# Editing a minibinder against a sponge ADAMTS-like protein

The target is an ADAMTS/ADAMTS-like Spacer 1 domain-containing protein from Amphimedon queenslandica.

Target sequence: CKKPCSGSGSKVDNTCLLKQLDAGEQCLYAVNKTNHILSRPVDGSGSWRVVPGRMKHVTVGTHEIFGINPTNEVYRCKKPCLGEWEKMVFDEGDMKQVDATLNGVFAVSTGASIYQHNIPY

Starting binder sequence: MTMMEMIEQYLMEKFQRTLNVLKRVKDDDDDDDDDDEYKNLLMKVIQQFIRAMLILMLIQLLRNS

A model of the two together, with the target as the first chain:
């Protein structure tokens, strides 16, 4: 993909220069160099769709996806994710790593503290 | 199976699924410069899996202390 990442024309540029992705059982979620969020089915059906929001990293849980935005804040979005992000608050404000698990999420702060958030499903 | 074993299995399955999806994304892309993008994404997928497994192991150690 060599075109600028914009919302016009042939939409290959919305997938341009992906920098990270993670796959759930049904859909993958990816982020590109401009922190746009993209999703498509894992079975190859359909096409890329833009998910509203800006994230530099995403991780796919059982019922939700989680993201870290460009300012190191963690957000959650229930599946099917249509851009309804909800901020998650930890004792430290800035997280550099988030990993979805079967029943929640692990987060690592910029100060290297580990947080576990369990979600009772 | 313990909750930690279930989390480990979840992470391993996500890693395998993500690798398979990454290959499909590469195969669907007919851009000539996708080999560098693929390599960077592959490294990122491996890195995120290793980091997640290390965090899980550390949490298990802290709980067992």
């Amino acid at each position: 993909c060599k075109k600028p990442c914009s919302g016009s024309g042939s939409k290959v540029d919305n997938t341009c220069l992906l920098k990270q992705l993670d796959a759930g059982e049904q859909c993958l979620y990816a982020v590109n160099k401009t922190n746009h969020i993209l999703s498509r089915p894992v079975d190859g059906s359909g096409s890329w769709r833009v998910v509203p929001g800006r994230m530099k990293h995403v991780t796919v849980g059982t019922h939700e996806i989680f993201g870290i935005n460009p300012t190191n804040e963690v957000y959650r979005c229930k599946k099917p994710c249509l851009g309804e992000w909800e901020k998650m608050v930890f004792d430290e404000g800035d997280m550099k790593q988030v990993d979805a698990t079967l029943n929640g999420v692990f987060a690592v702060s910029t100060g290297a503290s580990i947080y576990q958030h369990n979600i009772p499903y | 199976m313990t909750m930690m074993e279930m989390i480990e299995q979840y992470l391993m399955e996500k890693f395998q699924r993500t690798l398979n999806v990454l290959k499909r994304v590469k195969d669907d892309d007919d851009d000539d410069d996708d080999d560098d993008e693929y390599k960077n994404l592959l490294m990122k997928v491996i890195q995120q899996f290793i980091r997640a497994m290390l965090i899980l192991m550390l949490i298990q150690l802290l709980r067992n202390s």

All structures and binding effects described here are predicted by computation, not measured in a laboratory.

## Contacts along the two helices

The first mutant, R24->D + E37->R + V45->L, is predicted to diminish binding relative to the starting design, our incumbent. Binder R24 hydrogen-bonds to the backbone of target V42, a bond the shorter aspartate loses. R37 still rests against target L17 but gives up E37's bond to the target L18 backbone, while position 45 stays marginal. Either lost bond could contribute.

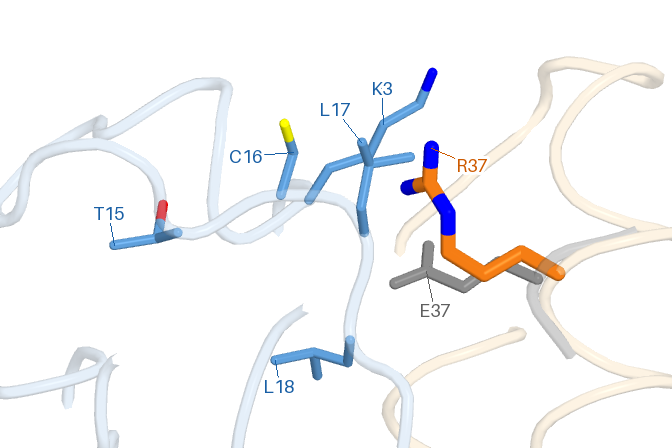
E37->R, with the old side chain gray, the new one orange, and target residues including K3, L17 and L18 blue. Only one of the repeated predictions is pictured each time, with dashes for its possible hydrogen bonds; a bond that most other predictions lack is treated as absent in the text.

With T18->V + D28->E + D31->W, predicted binding is essentially unchanged, and the incumbent stays. Valine lacks threonine's hydroxyl, so hydrogen bonds to target D22 and A23 become simple packing. The salt bridge to target R40 passes from binder position 28 to D29, and W31 meets target K3. Gains may offset losses.

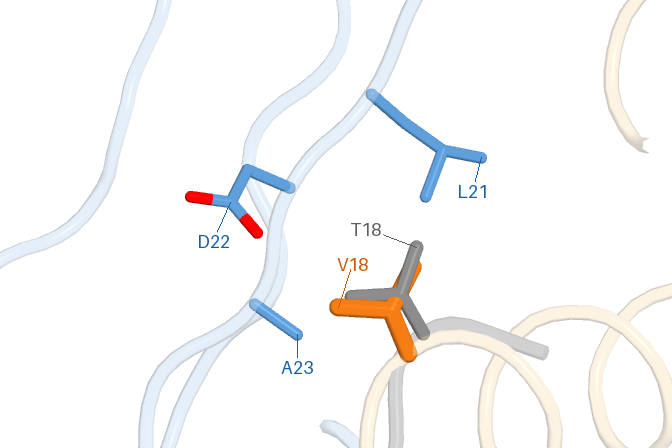
T18->V beside target L21, D22 and A23.

K14->E + R24->F + I55->L is computed to be strongly unfavorable. The mutant cannot be placed reliably on the target, so only the old contacts offer clues. Binder K14 forms a salt bridge with target D22 and hydrogen-bonds to target T59, V60 and A100. Reversing its charge plausibly repels D22, though the other edits may also hurt.

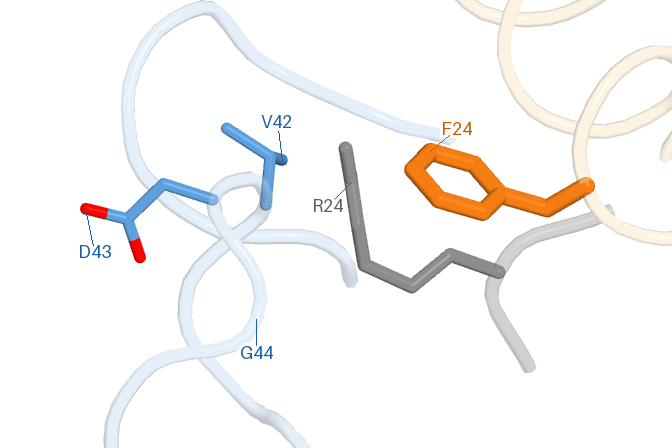
R24->F, overlaid on the incumbent's pose, near target V42, D43 and G44.

Predicted binding is sharply reduced by L41->E + L56->K + R63->K, again without a dependable placement. Binder L41 lies along target residues L18 to L21, and binder L56 meets target F106. Burying charge at either greasy contact is probably costly.

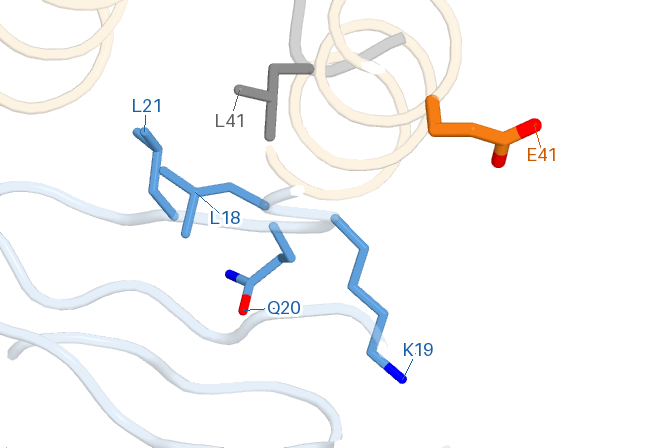
L41->E, overlaid on the incumbent's pose, along target L18 to L21.

## Around target D22 and V60

K14->Q + D28->A + D33->F is predicted to diminish binding greatly. Glutamine hydrogen-bonds to target D22 but, being neutral, cannot keep the salt bridge. A28 loses target R40, which binder D29 picks up, and F33 reaches target L18. Binder L56 and I59 also leave target F106, so the damage may be distributed.

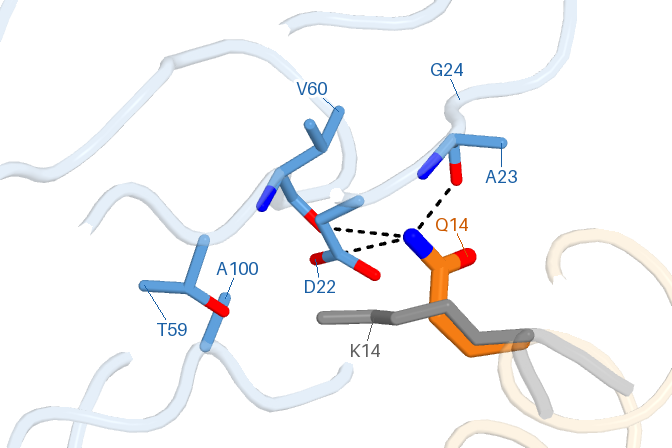
K14->Q among target D22, A23, T59 and V60.

K14->N + R17->N + R51->Y is computed to be highly unfavorable and yields no trustworthy complex. Three long, positive side chains disappear. Asparagine seems too short and too neutral to replace K14 at target D22, or R17 beside target G24 and E25.

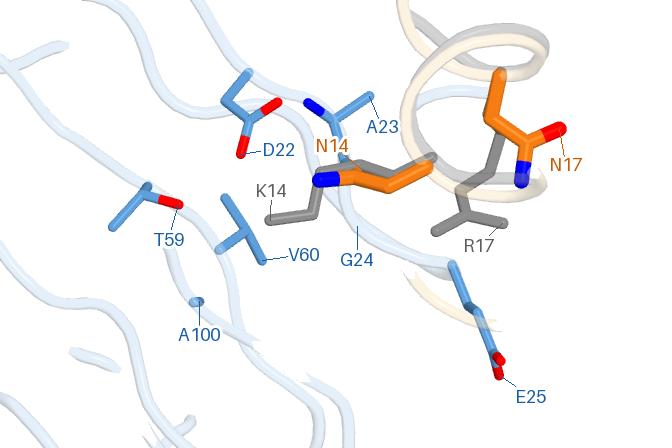
K14->N + R17->N, overlaid on the incumbent's pose, near target D22, G24 and E25.

V45->Y alone is predicted to diminish binding severely. Valine only grazes target L21, whereas tyrosine reaches target D22 and hydrogen-bonds to it. Meanwhile binder T18 loses its own bond to D22, and binder V21 and E37 lose packing. The large ring may win its contact by displacing its neighbors.

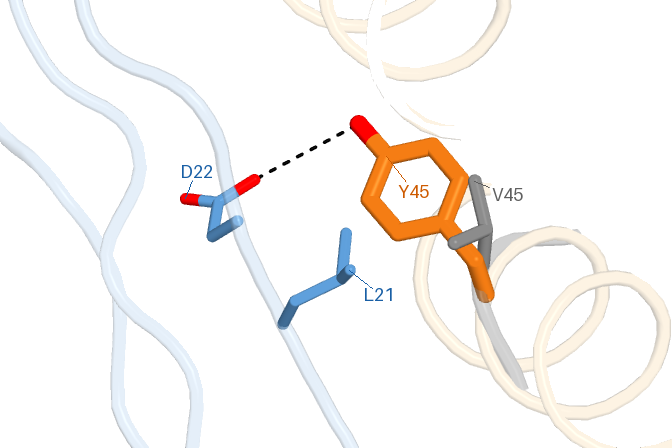
V45->Y beside target L21 and D22.

For Y10->R + Q48->D + L56->T, predicted binding is greatly reduced. Binder Y10 nestles against target G61, T101 and L102 and bonds to nearby backbone, interactions that flexible arginine fails to reproduce. The shorter D48 loses hydrogen bonds to target Q20 and L21, and T56 no longer reaches target F106. All three edits remove contacts.

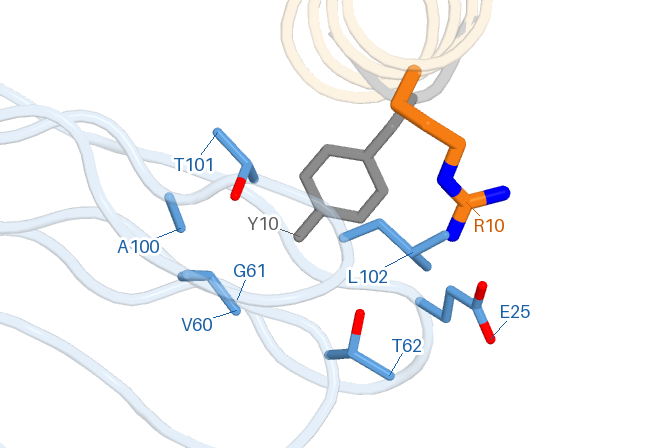
Y10->R near target E25, G61, T101 and L102.

K14->L + R51->N + A52->E is computed to be very unfavorable, with no reliable docking geometry. Leucine cannot supply any of K14's polar bonds, and E52 would put an acid where alanine sits against target D99. Both are plausible penalties.

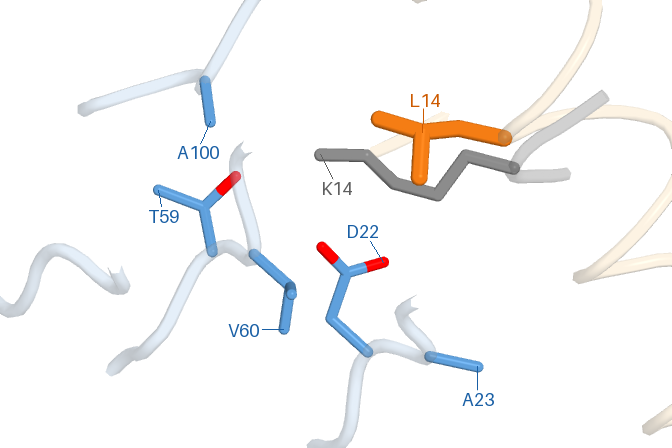
K14->L, overlaid on the incumbent's pose, near target D22, T59 and V60.

## Target W48 and the exposed leucines

V25->I leaves predicted binding about the same and is not kept. Both side chains contact target W48, suggesting room for another carbon against the indole. Elsewhere, binder D28 loses its salt bridge to target R40 without an evident net cost.

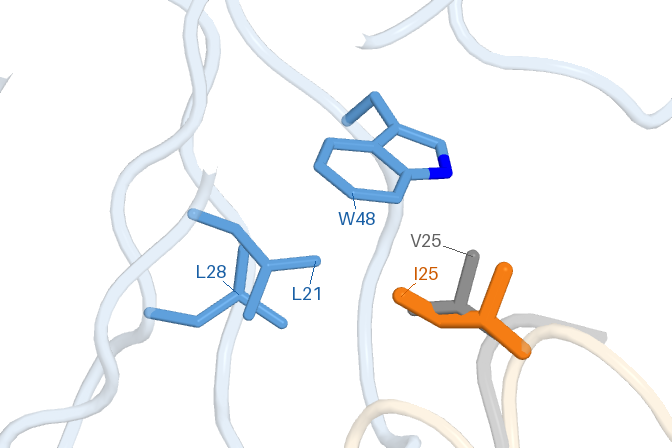
V25->I beside target L21, L28 and W48.

M6->G + E37->Y + A52->F is predicted to diminish binding. Glycine abandons target L102 and may loosen the first helix. Y37 preserves the contacts with target L17 and L18, and F52 adds target A100 and F106, but binder T18, V21 and L41 each lose a contact. Extra packing in one place need not help overall.

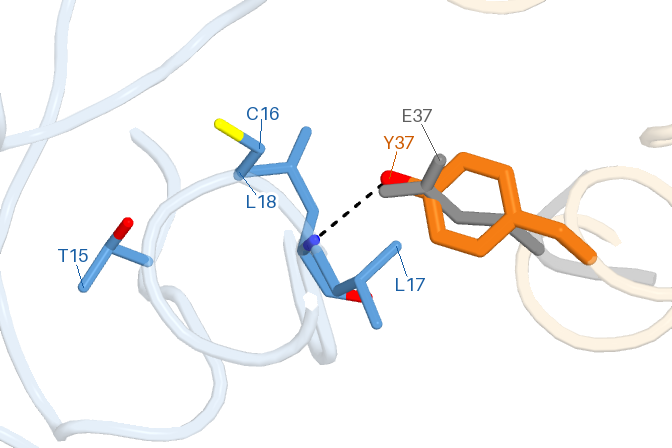
E37->Y beside target T15, C16, L17 and L18.

Predicted binding falls steeply with Y10->V + K14->V + Q48->M, and no credible arrangement emerges. All three original side chains hydrogen-bond to the target's backbone, a role their nonpolar replacements are poorly equipped to fill. Valine is also a weak helix former.

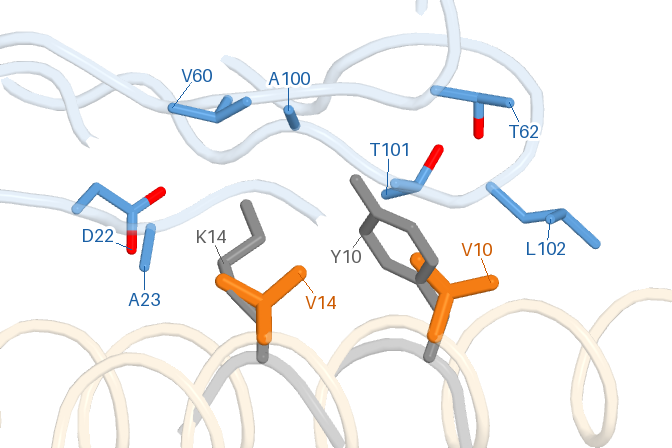
Y10->V + K14->V, overlaid on the incumbent's pose, near target D22, V60 and T101.

The edit L22->F is computed to be strongly unfavorable. Both residues merely brush target L21, and the contacts do not explain the result. One possibility is that the ring disturbs packing between the binder's helices.

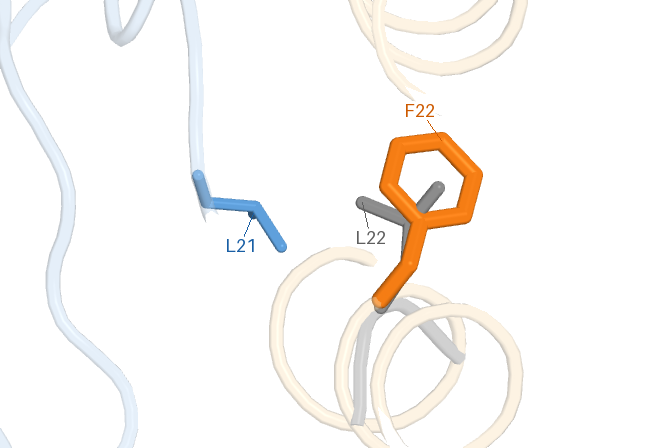
L22->F next to target L21.

T18->K + L41->E + A52->H is predicted to diminish binding drastically, leaving the binder's position uncertain. Larger side chains replace compact ones facing target D22 and D99. L41->E again puts charge into a broad packing contact, making it a suspect, although it is never tested alone.

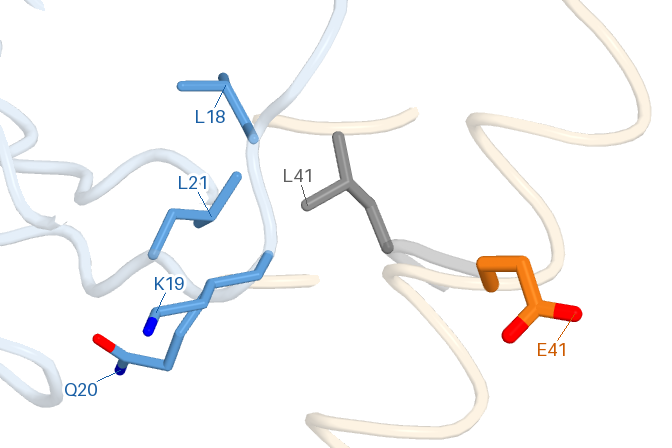
L41->E with target L18, K19, Q20 and L21.

With E37->W, predicted binding is reduced. Glutamate lies against target L17 and hydrogen-bonds to the target L18 backbone, while tryptophan makes no lasting contact. Since tyrosine keeps both interactions, the trouble may be the indole's shape rather than aromatic character itself.

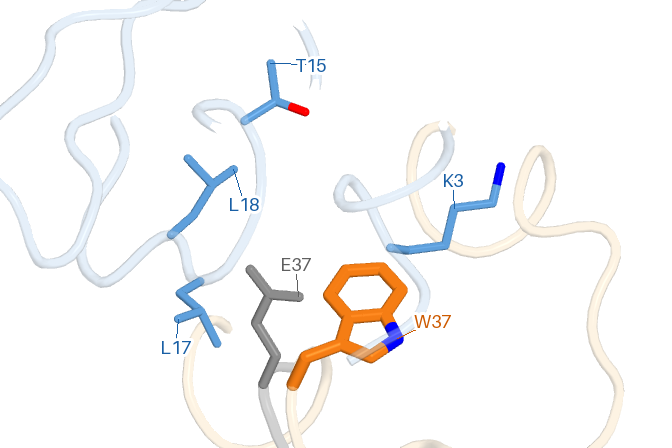
E37->W near target K3, L17 and L18.

## Around target T101 and L102

I7->N is predicted to boost binding, and this mutant becomes the incumbent. Asparagine retains isoleucine's contact with target T101 and adds a hydrogen bond to the target L102 backbone. Binder M3 also reaches target N103, while binder R17 trades a bond to target G24 for contact with target A23. A small amide seems to suit this accessible backbone.

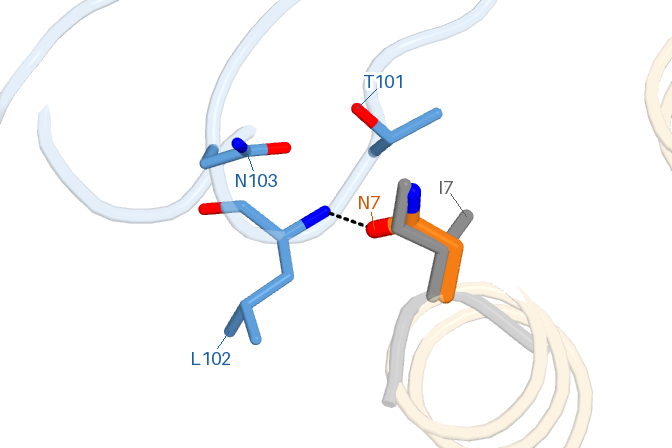
I7->N beside target T101, L102 and N103.

Added to that incumbent, Y10->F + V25->L + L62->R is computed to be favorable and is carried forward. Phenylalanine loses the hydrogen bond to target V60 but keeps the ring against target G61, T101 and L102, suggesting the hydroxyl is dispensable. L25 maintains contact with target W48, and neither residue at position 62 engages the target steadily. The contacts do not explain the gain, and no single edit can take the credit.

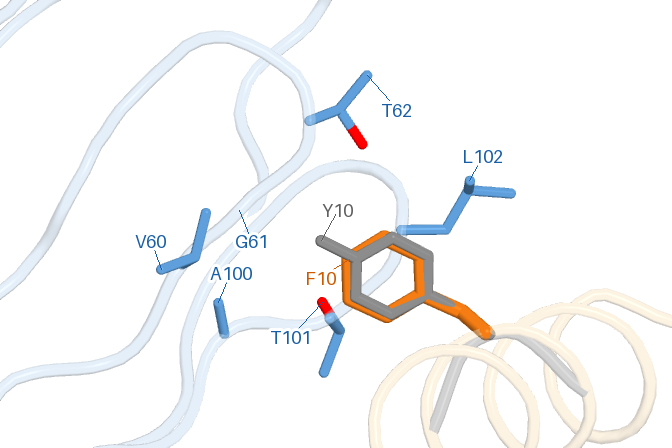
Y10->F among target V60, G61, T101 and L102.

## The whole interface

The best design overall carries I7->N + Y10->F + V25->L + L62->R. Its predicted binding is improved over the start, and its interface is modelled with confidence.

Final sequence: MTMMEMNEQFLMEKFQRTLNVLKRLKDDDDDDDDDDEYKNLLMKVIQQFIRAMLILMLIQLRRNS

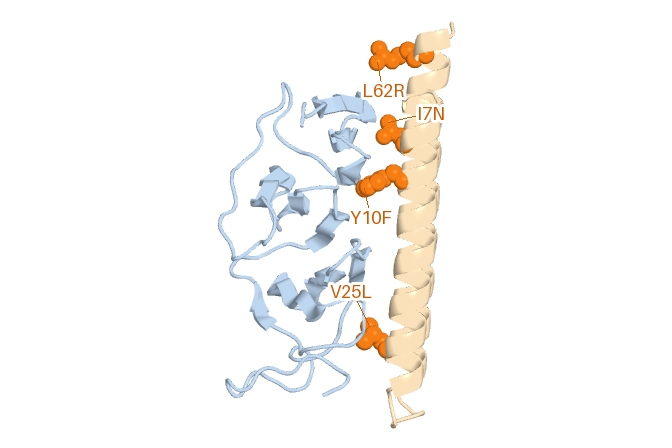
The final complex, with the target pale blue, the binder pale orange, and side chains that differ from the start as orange spheres.

On the binder's first helix, the predictions favor lysine at 14, pairing with target D22 and bonding to target T59 and V60. Every mutant replacing it fares much worse, although each carries other edits too. They also favor asparagine at 7 for the target L102 backbone, an aromatic ring at 10 against target G61, T101 and L102, and an aliphatic side chain at 25 against target W48.

On the second helix, the favored design keeps hydrophobic L41 along target L18 to L21, with I55 and I59 covering target F106 and I114. Polar E37 and Q48 supply hydrogen bonds to the target's backbone, and small A52 sits against target D99.

The predictions argue against the bulky rings tried at binder positions 22 and 45, against tryptophan at 37 and, less certainly, against charge at 41 or 56 and enlargement at 52. This target appears to want side chains that satisfy its exposed backbone and cover its hydrophobic patches without crowding the two helices.